How does a binder take hold of a helical surface that is partly greasy and partly charged? That was the problem posed by a PIN domain-containing protein from an unclassified Nitratiruptor, where phenylalanines and leucines lay among lysines and acidic side chains. The binder was a nanobody, numbered here sequentially along its chain. All structures and outcomes were computed, so every verdict came from a prediction rather than an experiment.

The target sequence was: MQNQKFSNTVYFDTNIVMDILDNKRTGHKEVFKLLELLFSKNIKILISEDMLSTIYYLVKDKEKVLKFFEVILNDWIVVPFEKEIIKKAIKISLEKSVDFEDVLQCLCAKKYNCIALITCDKKFIDCGVRIADYDEAIHLLTKY

The starting nanobody was: EVQLVESGGGLVQAGGSLRLSCVASGITSPYYLQAWYRQPPGNERDWVATILRDFPLYADSVKGRFTVSRDNAKNTLYLQMNSLEPEDTATYYCWDAKYDIWGQGTLVTVSS

A model of the two together, with the target as the first chain:
Amino acid sequence: MQNQKFSNTVYFDTNIVMDILDNKRTGHKEVFKLLELLFSKNIKILISEDMLSTIYYLVKDKEKVLKFFEVILNDWIVVPFEKEIIKKAIKISLEKSVDFEDVLQCLCAKKYNCIALITCDKKFIDCGVRIADYDEAIHLLTKY
Amino acid sequence: EVQLVESGGGLVQAGGSLRLSCVASGITSPYYLQAWYRQPPGNERDWVATILRDFPLYADSVKGRFTVSRDNAKNTLYLQMNSLEPEDTATYYCWDAKYDIWGQGTLVTVSS
């Protein structure tokens, strides 16, 4: 398979994807507003492969999740971590005492030149990619 | 300028069926994401179903009984409601995510 250059992408952290699937989450309505904006601007969503197993574990209705995966695979970009990213994430996490999964996601978003990593975690790390919550993302991308 | 108008509500006996429609006007681009909500008498508005592109999502209370669909040529969102129960009695609203707008609602009453 040839690698494709991905342009105009945003990275969704796991909790943003859970906001789509769980109507009891406070971000449920806000994530749909963001999805509409991304579609209208032809901005793609990028996630890492490990997120699929995490979401499958977290959501009770397994058939719903698998059907969701079928739909998003038509539009979303799903990428693996490479060993180089994993090694960097281990080093950063040990040196700075920060969450390993957050570092993996941030480095992945940086590698693929995502416009922003979308998360509502106010304590998310800074690895050189723009971090944005729903309001910040909407303001940023409306101008795009 | 964008408006949503629900229709198809009414009185139905338990076990019956109704089909709700939500017609959108003033839309110039393809729909991506729309939803149905309902407000039971004296209660807050509850989520019922969402359609994301062609992927439906349902509240647990209606799964298997309700079907959301959309006809893009008619700019119309549908909610097919089967096996209705008295607990389904509510005013049903449609919502469009892009414009963050609601319709005026259509009342569904399910008698025992």

Each mutant was built on the best binder so far, the working design, and compared with it.

We began in CDR2 with p.Phe55Tyr, where the phenylalanine lay against the target's Lys67, Phe68 and Val71. With this substitution, predicted binding went down. No reliable pose emerged; perhaps the added hydroxyl was costly to bury in so greasy a spot.

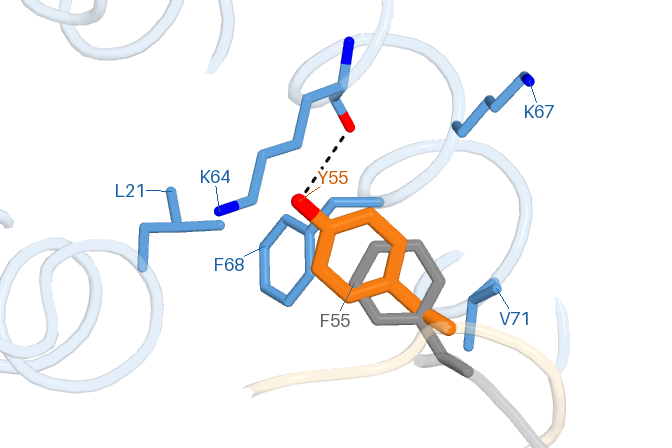
Here p.Phe55Tyr is shown near target Lys67, Phe68 and Val71, with the old side chain gray, the new one orange and target residues blue. Dashes in these pictures mark polar contacts in a single prediction; a bond that most other predictions lack is treated as absent in the text.

Next came p.Leu52Gly/p.Trp95Tyr/p.Asp100Tyr. Leu52 touched target Leu35, while in CDR3 Trp95 rested on target Lys29 and Phe32, and Asp100 formed salt bridges with target Lys29 and Lys33. Once these were made, the binder was predicted to grip more loosely. Its placement was uncertain, and either lost hydrophobic bulk or lost charge could have been responsible.

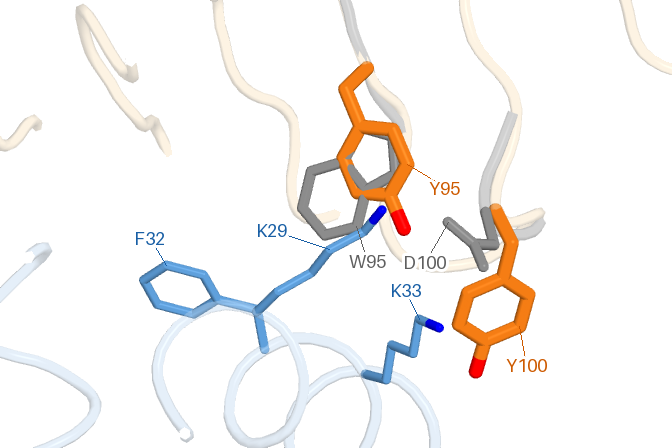
The p.Trp95Tyr/p.Asp100Tyr substitutions are overlaid on the earlier pose, beside target Lys29, Phe32 and Lys33.

In p.Leu57Pro/p.Asp100Val, a CDR2 leucine that met target Phe32 was replaced along with that same lysine-pairing aspartate. Grafting these onto the working design loosened its modelled grip. No dependable complex formed. Valine cannot make salt bridges, and proline may have strained the backbone.

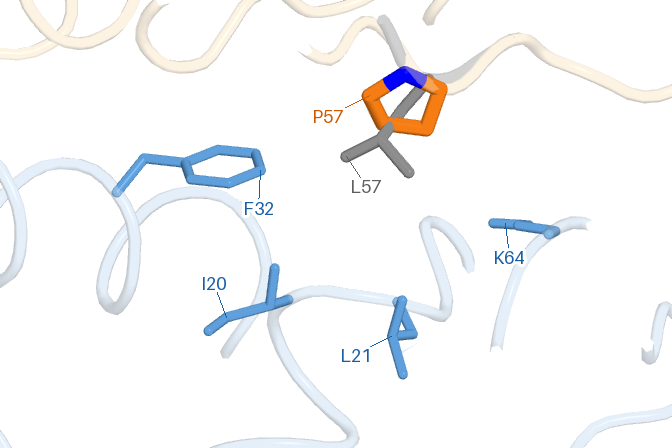
The p.Leu57Pro substitution is overlaid on the earlier pose, near target Ile20, Leu21, Phe32 and Lys64.

Then came p.Leu33Thr/p.Lys98Arg. Leu33, in CDR1, touched target Phe32, Leu35 and Glu36, with a backbone hydrogen bond to the glutamate, which Lys98 in CDR3 also contacted. The pair was expected to strengthen the complex greatly, and it became the working design. Thr33 kept the Phe32 contact and the backbone bond, while Arg98 added a salt bridge to Glu36. Better charge pairing or a less crowded fit could explain the gain.

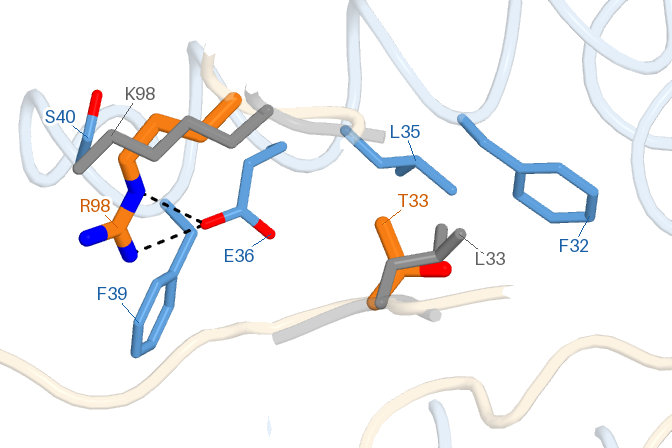
The p.Leu33Thr/p.Lys98Arg substitutions appear with target Phe32, Leu35 and Glu36.

Consider p.Thr33Met, which altered only that threonine against target Phe32 and Glu36. It made predicted binding much worse, leaving no trustworthy pose. Since Arg98 was still present, position 33 mattered in itself, probably because a long side chain fitted poorly so near the target helix.

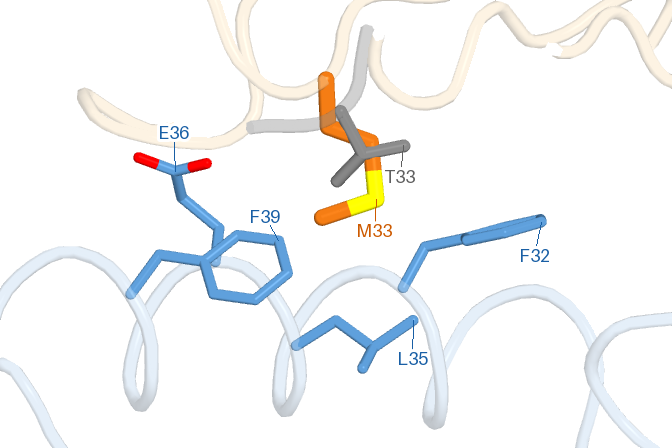
The p.Thr33Met substitution appears with target Phe32, Leu35, Glu36 and Phe39.

With p.Leu52Thr/p.Arg53Phe we returned to CDR2, where Leu52 now lay on target Phe68 and Arg53 formed a salt bridge with target Asp75. If I had to sum up the prediction, it was much worse. Thr52 only grazed target Phe32, Phe53 settled on target Phe39, and the binder's Phe55 lost touch with target Lys64. The new aromatic contact apparently could not repay the lost packing and salt bridge.

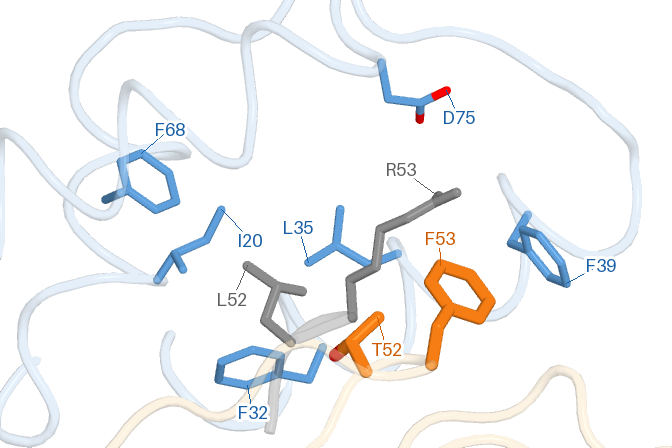
The p.Leu52Thr/p.Arg53Phe substitutions appear with target Phe32, Phe39, Phe68 and Asp75.

The mutant p.Thr33Gln/p.Thr50Ile replaced two threonines touching target Phe32, the first also bonded through its backbone to target Glu36. With both changes, computed binding fell steeply, and the pose was unresolved. Each side chain had grown, so crowding around Phe32 was a plausible cause.

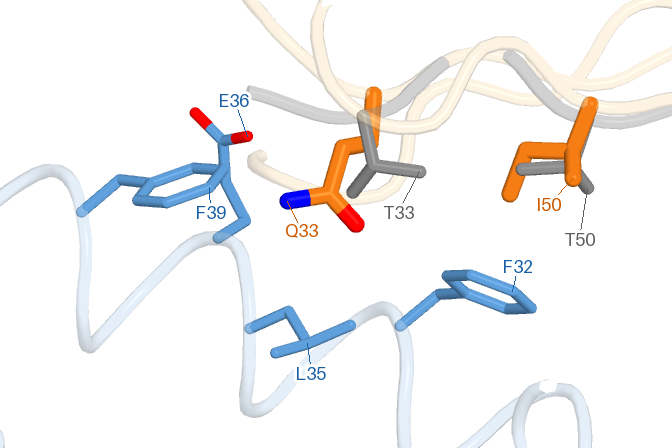
The p.Thr33Gln/p.Thr50Ile substitutions appear with target Phe32, Leu35 and Glu36.

In p.Leu57Phe/p.Ala97Gly, the outgoing leucine touched target Ile20 and Phe32, and the CDR3 alanine touched target Glu36. Once these were in place, the predicted hold was far weaker. There was no convincing pose to inspect, but the ring may have been too bulky, or the glycine too flexible.

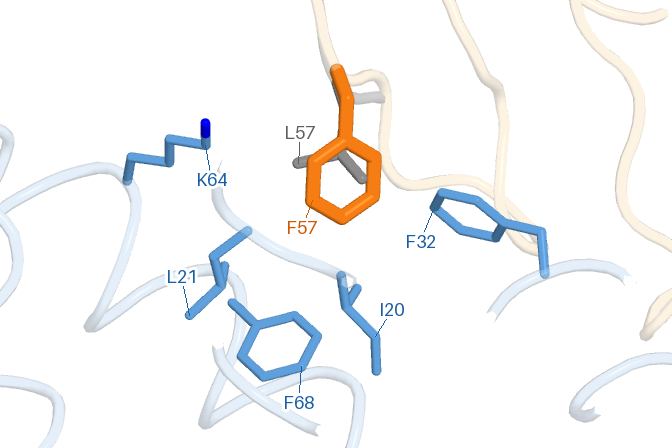
The p.Leu57Phe substitution appears with target Ile20, Leu21 and Phe32.

Next, p.Tyr31Arg replaced a CDR1 tyrosine that only brushed target Glu36 and Phe39. Adding it improved the modelled grip, and it was carried forward. Arg31 lay against Glu36, the binder's Tyr32 gained a hydrogen bond to target Asp75, and Arg98 reached target Ser40, although Thr33 left target Phe32. Positive charge probably suited this acidic neighbourhood, even without a new salt bridge.

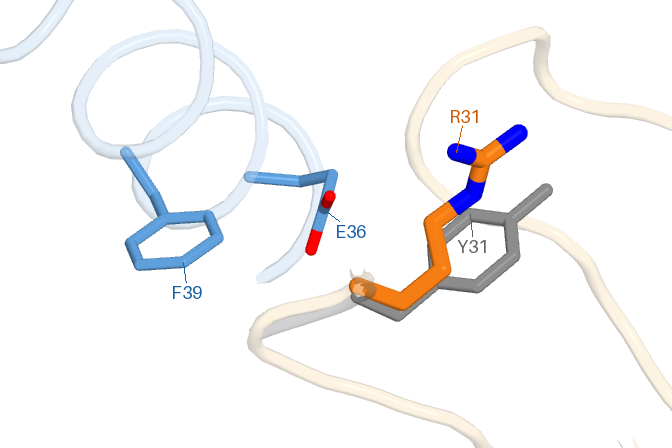
The p.Tyr31Arg substitution appears with target Glu36 and Phe39.

Then p.Leu52Lys/p.Arg53Phe/p.Phe55Gln changed the leucine on target Phe68, the arginine paired with target Asp75, and the phenylalanine against target Lys64, Lys67, Phe68 and Val71. This combination was expected to weaken the complex severely. No credible pose remained, plausibly because polar groups now faced a greasy patch while the aspartate had lost its partner.

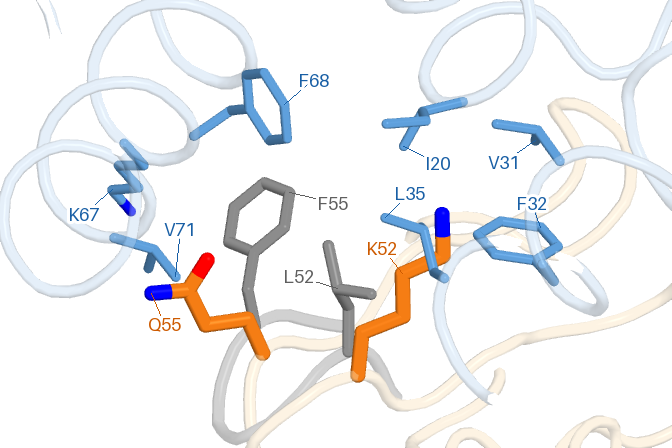
The p.Leu52Lys/p.Phe55Gln substitutions are overlaid on the earlier pose, near target Phe32, Leu35, Phe68 and Val71.

Take p.Trp95Gln/p.Asp100Trp, where the tryptophan lay across target Lys29, Phe32 and Lys33, and the aspartate paired with both lysines. Predicted binding was much poorer. Gln95 found no lasting contact, and Trp100 leaned on the lysines but could not offset their charge. Neighbouring contacts shifted, with gains and losses, but an aromatic ring at 100 apparently could not replace the original pairing of ring and acid.

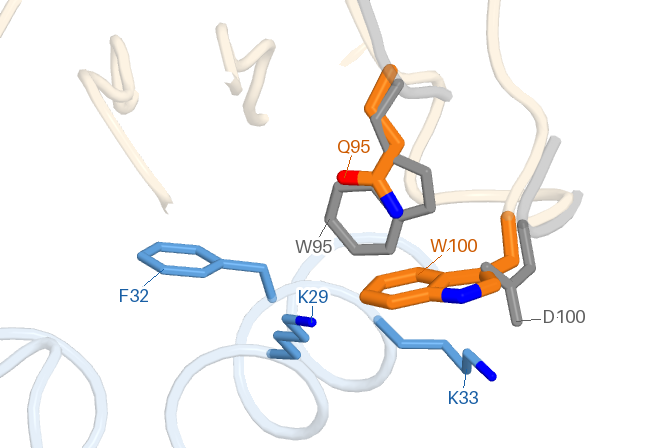
The p.Trp95Gln/p.Asp100Trp substitutions appear with target Lys29, Phe32 and Lys33.

In p.Arg31Lys/p.Leu52Asn/p.Phe55Leu, the arginine had touched target Glu36, while the leucine and phenylalanine shared target Phe68, the ring also reaching Val71 and nearby lysines. The computed verdict, in brief, was far worse. The binder could not be placed with confidence. Thinner hydrophobic cover in CDR2 seemed a likely cause, though the three changes were not separated.

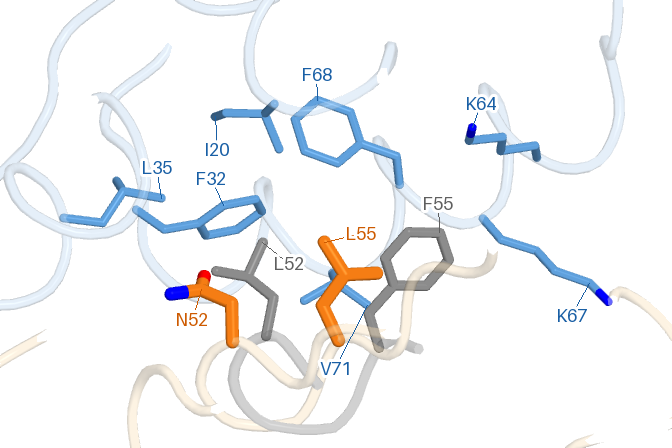
The p.Leu52Asn/p.Phe55Leu substitutions appear with target Phe32, Leu35, Phe68 and Val71.

Next was p.Leu52Phe/p.Pro56Ile/p.Leu57Asp. Leu52 touched target Phe68, Pro56 had no persistent contact, and Leu57 touched target Phe32. With these substitutions, predicted binding went up, and the mutant became the working design. Phe52 covered target Phe32 and Leu35, Asp57 formed a salt bridge with target Lys64, and Ile56 stayed clear of the target. The binder's Thr33 regained Phe32 and added a hydrogen bond to target Glu36, though Arg31 lost that glutamate. Perhaps the ring took over the greasy surface while the acid exploited the lysine beside it.

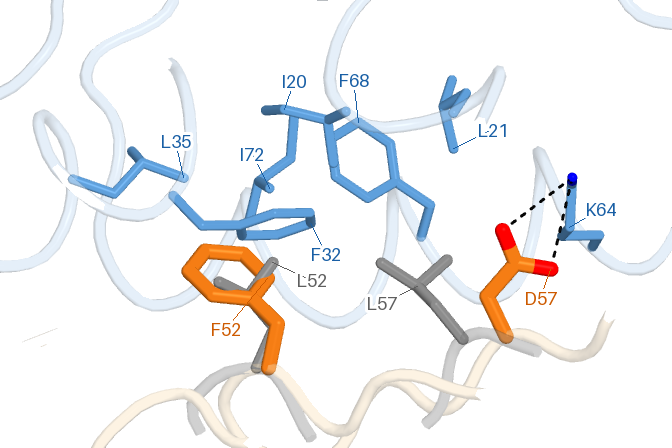
The p.Leu52Phe/p.Leu57Asp substitutions appear with target Phe32, Leu35, Lys64 and Phe68.

In p.Thr33Asn/p.Asp54Gly/p.Arg98Lys, the threonine touched target Phe32 and hydrogen-bonded to target Glu36, the aspartate skimmed target Val71, and the arginine paired with Glu36 and touched target Ser40. Once these were made, the binder was predicted to hold less tightly. Asn33 and Gly54 preserved their predecessors' contacts, but Lys98 lost both the salt bridge and Ser40. That pointed to the arginine's value without isolating it.

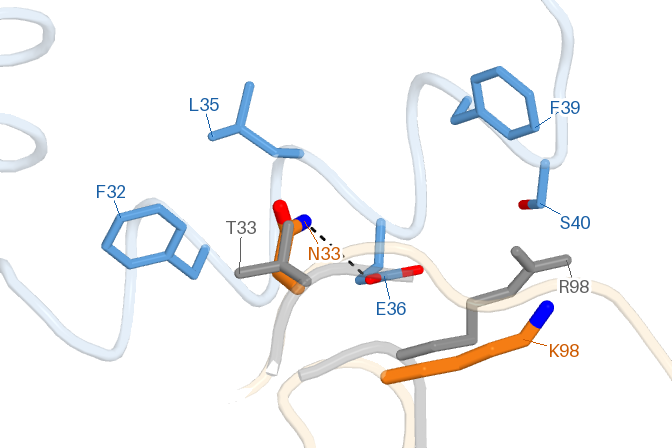
The p.Thr33Asn/p.Arg98Lys substitutions appear with target Phe32, Glu36 and Ser40.

The mutant p.Tyr32Arg/p.Phe52Thr/p.Phe55Trp replaced a tyrosine now only grazing target Glu36, the ring on target Phe32 and Leu35, and the ring among target Leu21, Lys64, Phe68 and Val71. Grafting these in greatly loosened the modelled grip. Arg32 and Thr52 made only glancing contacts, while Trp55 kept Phe68 and Val71 but traded its other partners for target Ile20 and Phe32. The larger ring seemingly could not make up for the packing lost at 52.

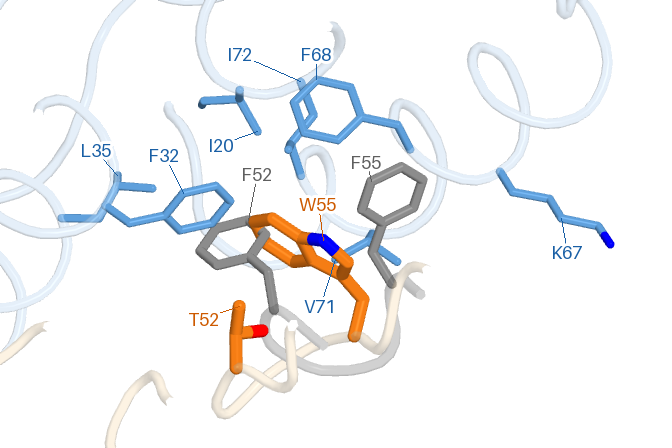
The p.Phe52Thr/p.Phe55Trp substitutions appear with target Ile20, Phe32, Leu35, Phe68 and Val71.

Then p.Phe52Glu/p.Ala97Val changed two residues that now shared target Phe32, the ring also covering target Leu35. The pair was expected to weaken the complex sharply, and it gave no reliable pose. Burying a carboxylate there would probably be costly, and valine may have added crowding.

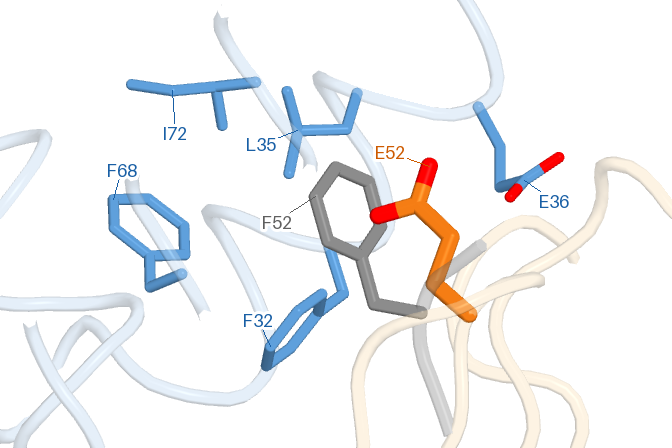
The p.Phe52Glu substitution is overlaid on the earlier pose, near target Phe32, Leu35 and Phe68.

The best design overall therefore carried p.Tyr31Arg/p.Leu33Thr/p.Leu52Phe/p.Pro56Ile/p.Leu57Asp/p.Lys98Arg. Its interface was confidently modelled, and its predicted binding was far better than at the start.

Its sequence was: EVQLVESGGGLVQAGGSLRLSCVASGITSPRYTQAWYRQPPGNERDWVATIFRDFIDYADSVKGRFTVSRDNAKNTLYLQMNSLEPEDTATYYCWDARYDIWGQGTLVTVSS

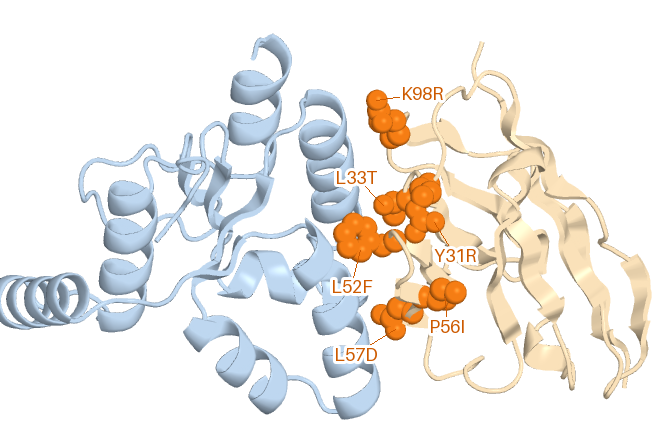
The final complex is shown with the target pale blue, the binder pale orange and the side chains that differ from the start as orange spheres.

So what did this target want? The predictions favored a hydrophobic centre, with the binder's Phe52 and Trp95 on target Phe32, and its Phe55 against target Leu21, Phe68 and Val71. Close to Phe32 they favored compact binder residues: Thr33, which also hydrogen-bonded to target Glu36, along with Thr50 and Ala97. Around that centre they favored complementary charges, with binder Arg98 on Glu36, Arg53 on Asp75, Asp57 on Lys64, framework Lys63 on Asp61, and Asp100 on Lys29 and Lys33. Arginine at binder position 31 also helped when introduced, though it held no steady contact in the final model.

The predictions argued against long side chains at 33, small or polar ones at 52, replacing the phenylalanine at 55, and giving up the salt bridges. Most of those preferences rested on combined substitutions, so the evidence was firmest for the single changes at 31, 33 and 55.